# Side-chain substitutions in a minibinder against CheW

The surface covered by the binder was a patch of mostly β-strand on the chemotaxis protein CheW from Cytophagales, with hydrophobic side chains at its centre and acidic ones at its edges. All structures and outcomes described here were computed, and none came from a binding experiment.

Target sequence: MQSTSTKPEAQLESYLTFLMDNELFAVSVTKVTELLEMLPVTHVPRAPEFMRGVINLRGAVVPVIDTRIKFSLKSVEDTINTCIVVMTIQMEDEVVKVGAIVDAVSEVIEITNDAVLPLPAVGNKSSMKFIQGVIKMNERFIMVLDVDRVFSTEELLSLQSTDSVA

Starting sequence of the 82-residue binder: SPPMTVEKIEEHVARAERRLARGEPIAESLAQLAKIIVFFARRNPRLDPSLRGRIRAALRRIERMLEALGVTDYRYTFEGFQ

A model of the two together, with the target as the first chain:
Amino acid sequence: MQSTSTKPEAQLESYLTFLMDNELFAVSVTKVTELLEMLPVTHVPRAPEFMRGVINLRGAVVPVIDTRIKFSLKSVEDTINTCIVVMTIQMEDEVVKVGAIVDAVSEVIEITNDAVLPLPAVGNKSSMKFIQGVIKMNERFIMVLDVDRVFSTEELLSLQSTDSVA
Amino acid sequence: SPPMTVEKIEEHVARAERRLARGEPIAESLAQLAKIIVFFARRNPRLDPSLRGRIRAALRRIERMLEALGVTDYRYTFEGFQ
């Protein structure tokens, strides 16, 4: 006779892990629309320092940022492992795509939501404000990003403009 | 942590099959997983033919799940990995 308990099972979530400055980060797989090898990025004059430029992704203009610079991490020259993670960012009532340069993608992991531990409210690094939490895995920590908080509304508007590109 | 292996790919697919059997809403994550698997496979062009066959089988399992979920615009997955 099967139990009639209604306690819900923990929901597994899939995360893509990647490296920047030898640190592991993760984003929800549902926020990732493309993974691209490094390809030529068209420079945009007077763009912010963290903006590498733009790419043409199947006819759409997608801004590409150097995520290491955005997070105030050590930025190194591109290697064969360097790639672009195209992320979907929710902004009010529209969806914006941004390509994020990372040092390497690593793997997909599946964890329960309750495995993401809150960060201690300590330190004054600006990069911490868009860390959703941390996963402890074996002997390493993986910083889970809140993709929707990585960029301010002002930054997103300045990166995305058909007027500036067209 | 170590890079994604063929064994890990197969584990992800098997877990997705169990989640689907439980009625979990996995269509979007499954479609993105397929794209991620193809990306990792393309970065290993000299992969042993036996391992490539296992990856192709894993992607066909994903395809069947996506069709069962009514998702029909993922055929580019096979184009990216022959």
């Amino acid at each position: 006779m099967q139990s009639t308990s209604t306690k819900p099972e923990a929901q597994l979530e899939s995360y893509l892990t990647f490296l920047m400055d030898n640190e592991l980060f993760a984003v929800s797989v549902t926020k990732v629309t493309e993974l691209l090898e490094m390809l030529p990025v068209t420079h945009v004059p007077r763009a912010p320092e963290f903006m590498r430029g733009v790419i043409n992704l199947r006819g759409a203009v997608v801004p590409v940022i150097d995520t290491r610079i955005k997070f105030s991490l050590k930025s190194v020259e591109d290697t064969i492992n360097t790639c672009i993670v195209v992320m979907t960012i929710q902004m009010e009532d529209e969806v914006v795509k941004v390509g994020a340069i990372v040092d390497a993608v690593s793997e997909v992991i599946e964890i329960t939501n309750d495995a993401v531990l809150p960060l201690p409210a300590v330190g004054n690094k600006s990069s911490m404000k868009f860390i959703q939490g941390v996963i402890k895995m074996n002997e390493r920590f993986i910083m889970v990003l809140d993709v929707d908080r990585v960029f301010s509304t002002e930054e997103l508007l300045s990166l995305q403009s058909t007027d500036s590109v067209a | 942590s170590p890079p994604m292996t063929v064994e890990k790919i197969e584990e992800h697919v098997a877990r997705a099959e169990r989640r689907l059997a439980r009625g979990e809403p996995i269509a979007e994550s499954l479609a993105q997983l397929a794209k991620i698997i193809v990306f990792f496979a393309r970065r290993n062009p000299r992969l042993d033919p036996s391992l490539r066959g296992r990856i192709r089988a894993a992607l066909r399992r994903i395809e069947r799940m996506l069709e069962a979920l009514g998702v029909t615009d993922y055929r580019y997955t096979f184009e990216g990995f022959q």

The binder's second helix laid L33, I36, F39 and F40 over target residues including L16, V29, L35, V105 and V108, while R43 paired with target E37. Its N-terminal loop and first helix ran along target residues S106 to E110. Each design was made from, and compared with, the best sequence so far, called the template. Substitutions always refer to the binder.

## 1. P45V

P45V was predicted to boost binding. Neither residue at this second-helix position kept a contact with CheW, so the contacts offered no direct explanation. Valine restores the backbone NH that proline lacks and may have steadied the helix. Elsewhere, binder F40 reached target L16, and binder Q32 moved from target V29 and V32 to T30. This design became the template.

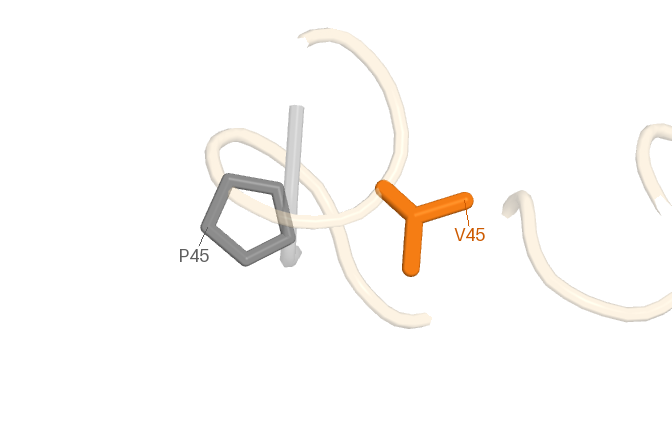
P45V, with no target residue near enough to draw; close-ups show the old side chain in gray, the new in orange and target residues in blue. The close-ups each come from a single predicted structure, whose polar contacts are dashed; only those that persist from model to model count as bonds in the text.

## 2. I26S

I26S was predicted to diminish binding sharply. This loop position lay away from the target in both designs, yet binder M4 lost its backbone hydrogen bond with target S106, and binder F39 lost touch with target V105. Isoleucine may have supported the binder's own fold in a way that small, polar serine could not.

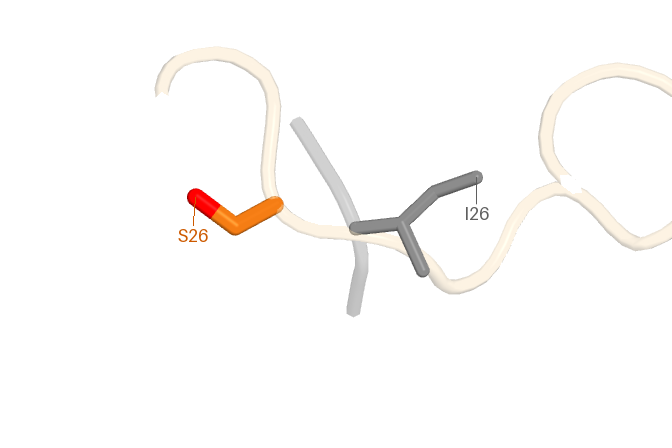
I26S, with no target residue within drawing distance.

## 3. R43Q

With R43Q, binding was predicted to diminish. The second-helix arginine had formed a salt bridge with target E37, whereas the shorter, neutral glutamine found no lasting partner. Loss of that charge pair was the likely cause, and arginine was retained.

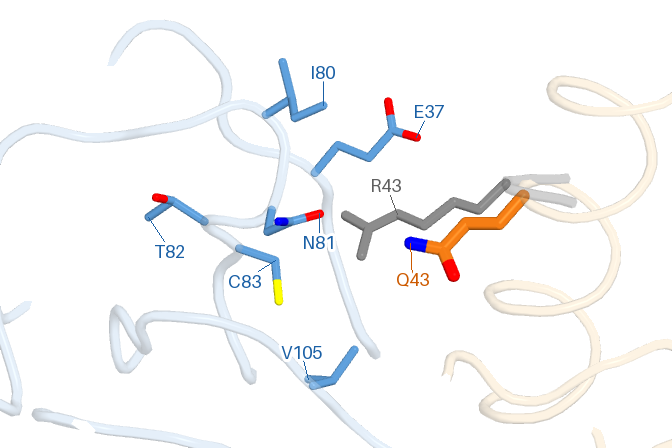
R43Q near target E37, I80, N81 and T82.

## 4. P2F + Q32N

Together, P2F + Q32N were predicted to boost binding. In the second helix, Q32 had rested against target T30. Asparagine, one methylene shorter, lay against target V29 and hydrogen-bonded to the backbone of V29 and T30, suggesting that its amide was better placed. Position 2, in the N-terminal loop, had no persistent contact before or after. Although their contributions could not be separated, both substitutions entered the template.

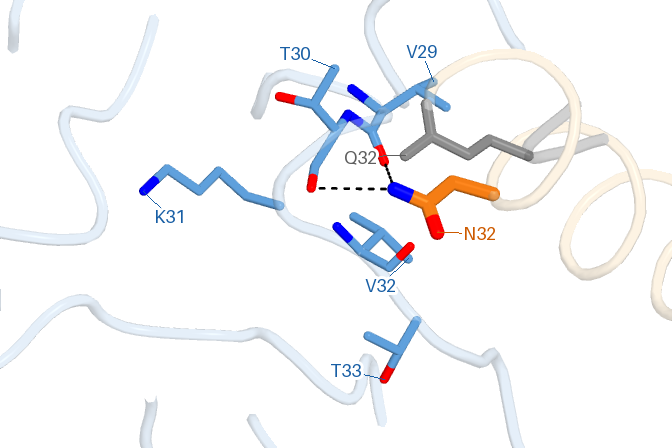
Q32N beside target residues V29 to T33.

## 5. M4E + L33R

A large predicted drop in binding followed M4E + L33R. Loop residue M4 had lain against target E107 and V108, which glutamate only grazed, its charge poorly matched to E107. In the second helix, arginine kept leucine's contact with target V108 and added a salt bridge to E110, but binder H12 lost its hydrogen bond to V108 and its contact with E110. Either new charge may have disturbed the surroundings of V108.

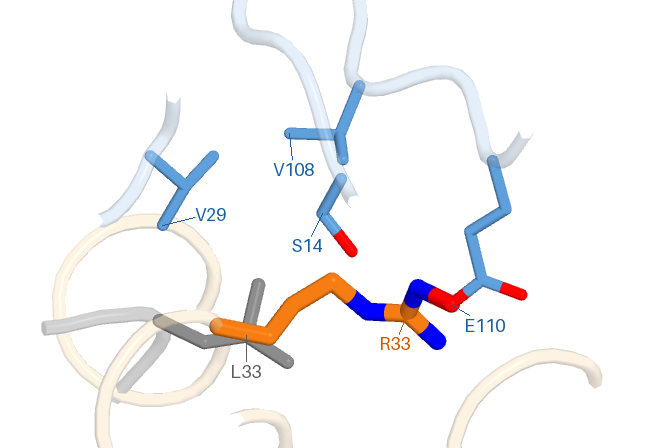
L33R near target V29, V108 and E110.

## 6. K8R

K8R left predicted binding essentially unchanged. This first-helix lysine had no regular partner in the template, while arginine formed a salt bridge with target E107 and a hydrogen bond to the V108 backbone. Contacts lost between binder H12 and target E110, and between binder F40 and target L16, may have offset the gains. The template kept lysine.

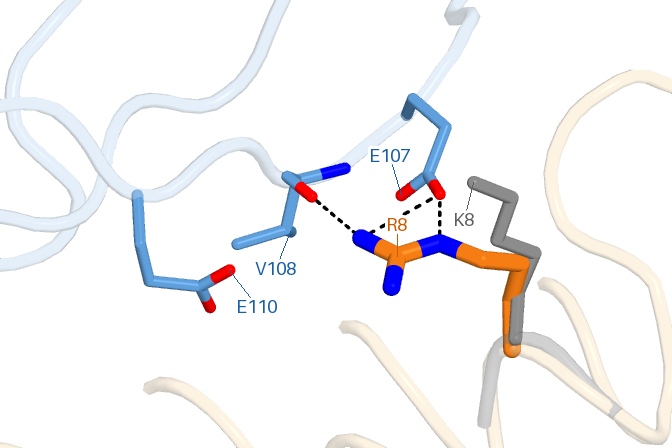
K8R alongside target E107, V108 and E110.

## 7. I26S

Introduced into the updated template, I26S was again predicted to diminish binding greatly. The position still made no sustained contact, but the binder shifted on the target and N32 lost its hydrogen bond to target T30. The same result in two backgrounds strengthened the inference that I26 had a structural role.

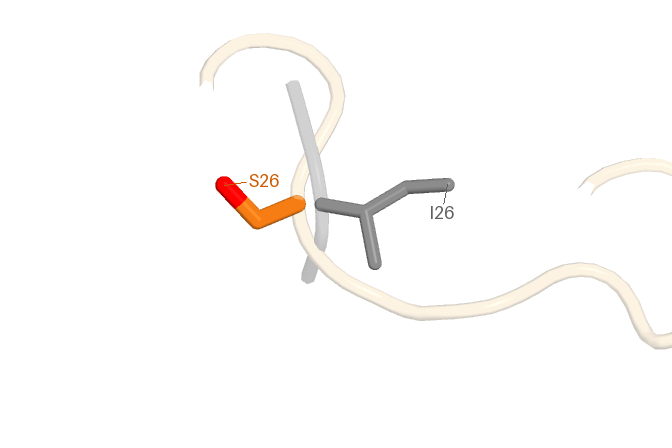
I26S in the updated template, with no target residue close enough to show.

## 8. R15Q + R22F

The first-helix pair R15Q + R22F was predicted to diminish binding severely, and the binder could no longer be placed reliably on CheW. R15 had formed a salt bridge with target E110, which neutral glutamine could not reproduce, while R22 had only brushed target K7. Removal of the bridge was a plausible cause, although the phenylalanine could not be excluded.

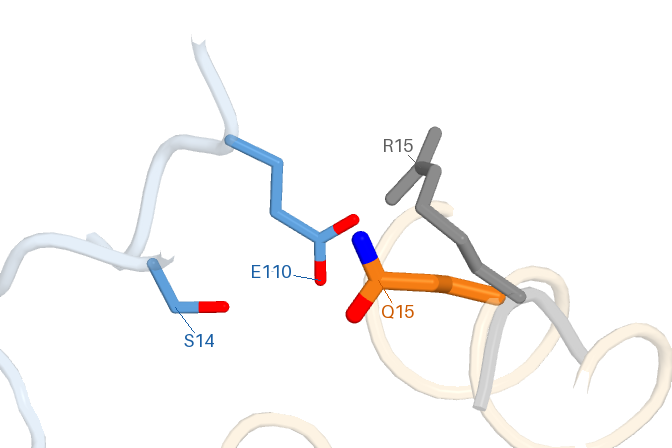
R15Q near target S14 and E110, with the variant laid onto the template's pose.

## 9. M4S + R22D

For M4S + R22D, the prediction was greatly diminished binding. Serine gave up methionine's contact with target V108 and only skimmed S106 and E107, while aspartate lost the marginal contact with target K7. The missing hydrophobic bulk may have mattered, but so may aspartate's poor fit to a helix.

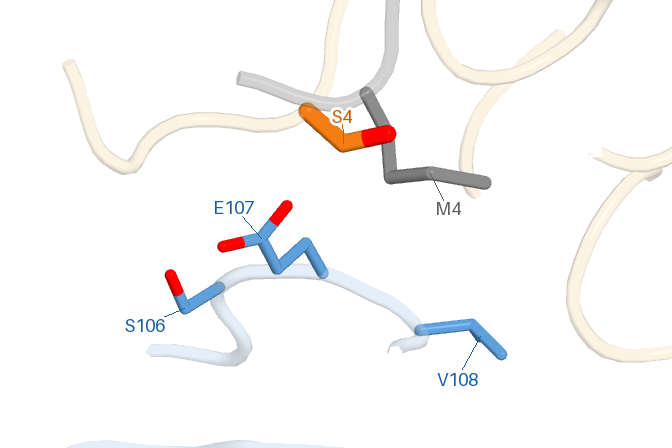
M4S next to target S106, E107 and V108.

## 10. R22E

R22E made little difference to predicted binding and was not carried forward. Glutamate made no lasting contact, so arginine's glancing approach to target K7 appeared dispensable. This tolerance of charge reversal pointed towards R15Q and M4S in the preceding designs, without clearing phenylalanine or aspartate at position 22.

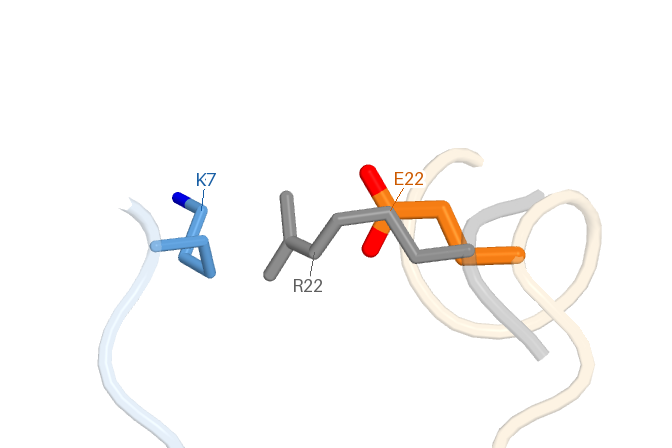
R22E near target K7.

## 11. I36Y

I36Y was predicted to diminish binding substantially. Isoleucine had fitted against target V29, V32 and L35, whereas tyrosine met L35 and V108. The binder shifted, and N32 lost its hydrogen bonds to target V29 and T30. The ring was probably too large for this central site.

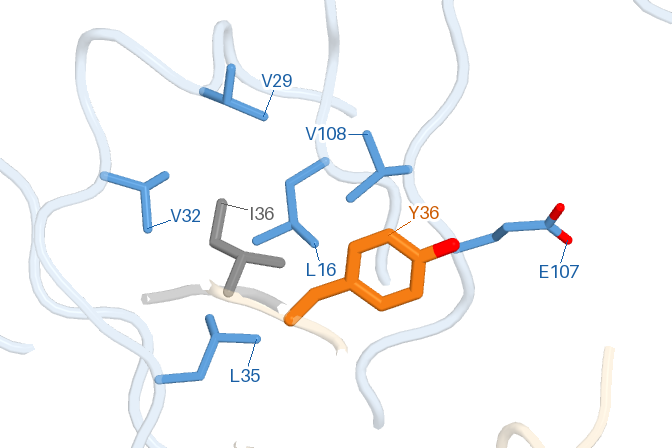
I36Y among target L16, V29, V32, L35 and V108.

## 12. K35A

A boost in binding was predicted for K35A. The second-helix lysine had placed its positive charge near target R58. Alanine removed that likely repulsion and settled against target E34, while binder loop residue R75 gained contact with target T33, including a hydrogen bond to its backbone. The smaller side chain may have made room for R75. This design became the template.

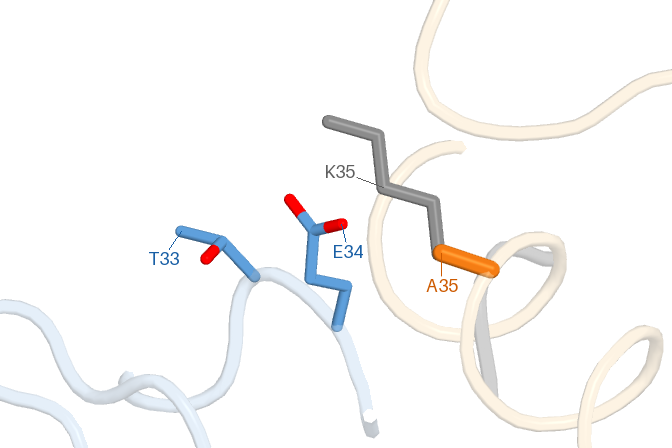
K35A beside target T33 and E34.

## 13. F2P + N32Q

Restoring two starting residues through F2P + N32Q was predicted to diminish binding markedly. Glutamine still touched target V29 and T30 but lacked asparagine's hydrogen bonds to the backbone of V29, T30 and V32. Proline lost only phenylalanine's faint contact with target S106. Binder F40 also withdrew from target L16 and L35. The contacts implicated position 32, though the pair again changed together.

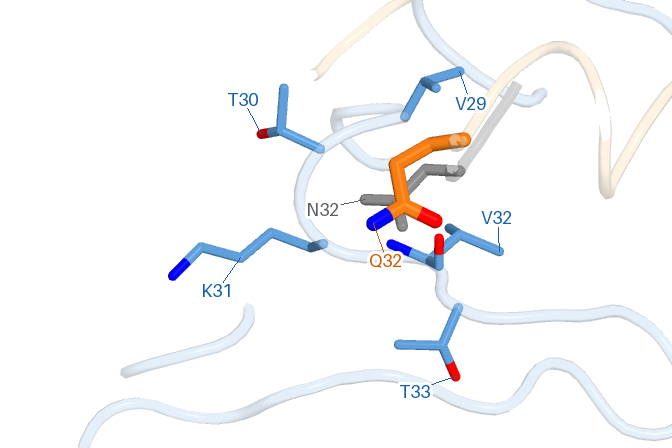
N32Q beside target residues V29 to T33.

## 14. T72D

Predicted binding stayed about level with T72D. Neither residue at this loop position engaged CheW. Binder R18 and R22 gained salt bridges to target E9 without evident benefit, perhaps because that region was flexible and exposed. Threonine was kept.

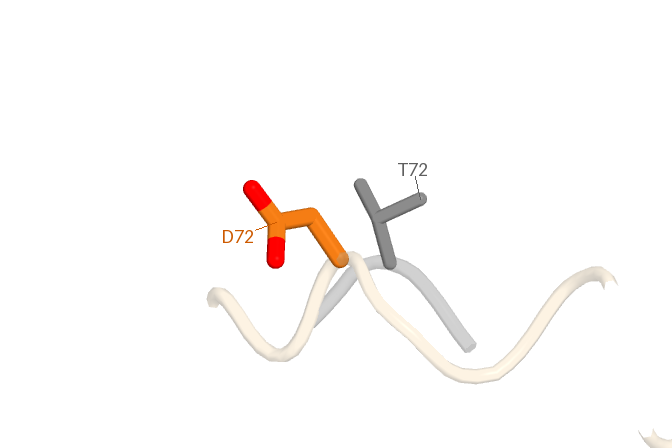
T72D, with no target residue near enough to appear.

## 15. F39Y

F39Y was predicted to diminish binding drastically, leaving no dependable model of the complex. Phenylalanine had nestled among target L35, L36, E37, C83 and V105. The added hydroxyl presumably found neither room nor a hydrogen-bonding partner in this largely nonpolar site.

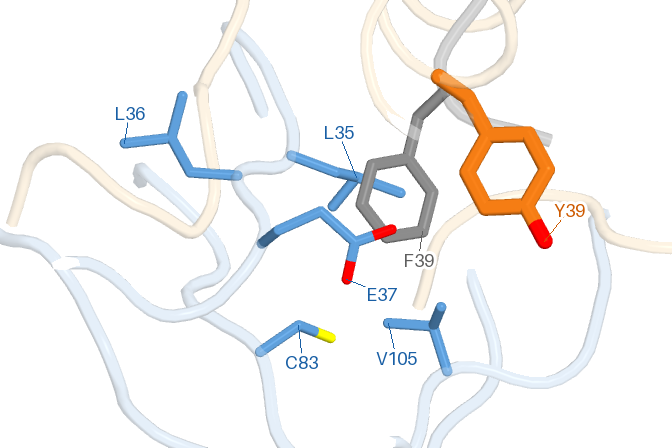
F39Y among target L35, L36, E37, C83 and V105, with the variant laid onto the template's pose.

## The final design and the preferences of CheW

Design 12 was the best overall, carrying P2F + Q32N + K35A + P45V. Its interface was modelled with confidence, and its predicted binding was far stronger than that of the starting sequence.

Final sequence: SFPMTVEKIEEHVARAERRLARGEPIAESLANLAAIIVFFARRNVRLDPSLRGRIRAALRRIERMLEALGVTDYRYTFEGFQ

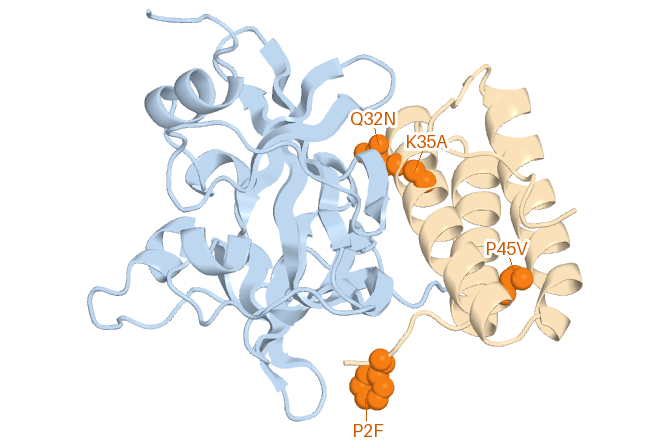
The final complex, with the target in pale blue, the binder in pale orange and side chains that differ from the start as orange spheres.

The predictions favored a closely fitted hydrophobic centre: binder I36 against target V29, V32 and L35, and F39 against L35, C83 and V105, supported by F40. Tyrosine at 36 or 39 was best avoided. Binder M4 and L33 covered target V108, and designs with polar replacements there fared poorly, although each carried a second substitution.

Around this centre, the predictions favored arginine at binder position 43 opposite target E37, and probably at 15 near E110. Asparagine at 32, tested only together with F2, suited the exposed target backbone from V29 to V32, and alanine was preferred to lysine at 35, near target R58. Away from the interface, valine was favored over proline at 45, and isoleucine over serine at 26. Additional salt bridges at the margins did not in themselves bring a predicted gain.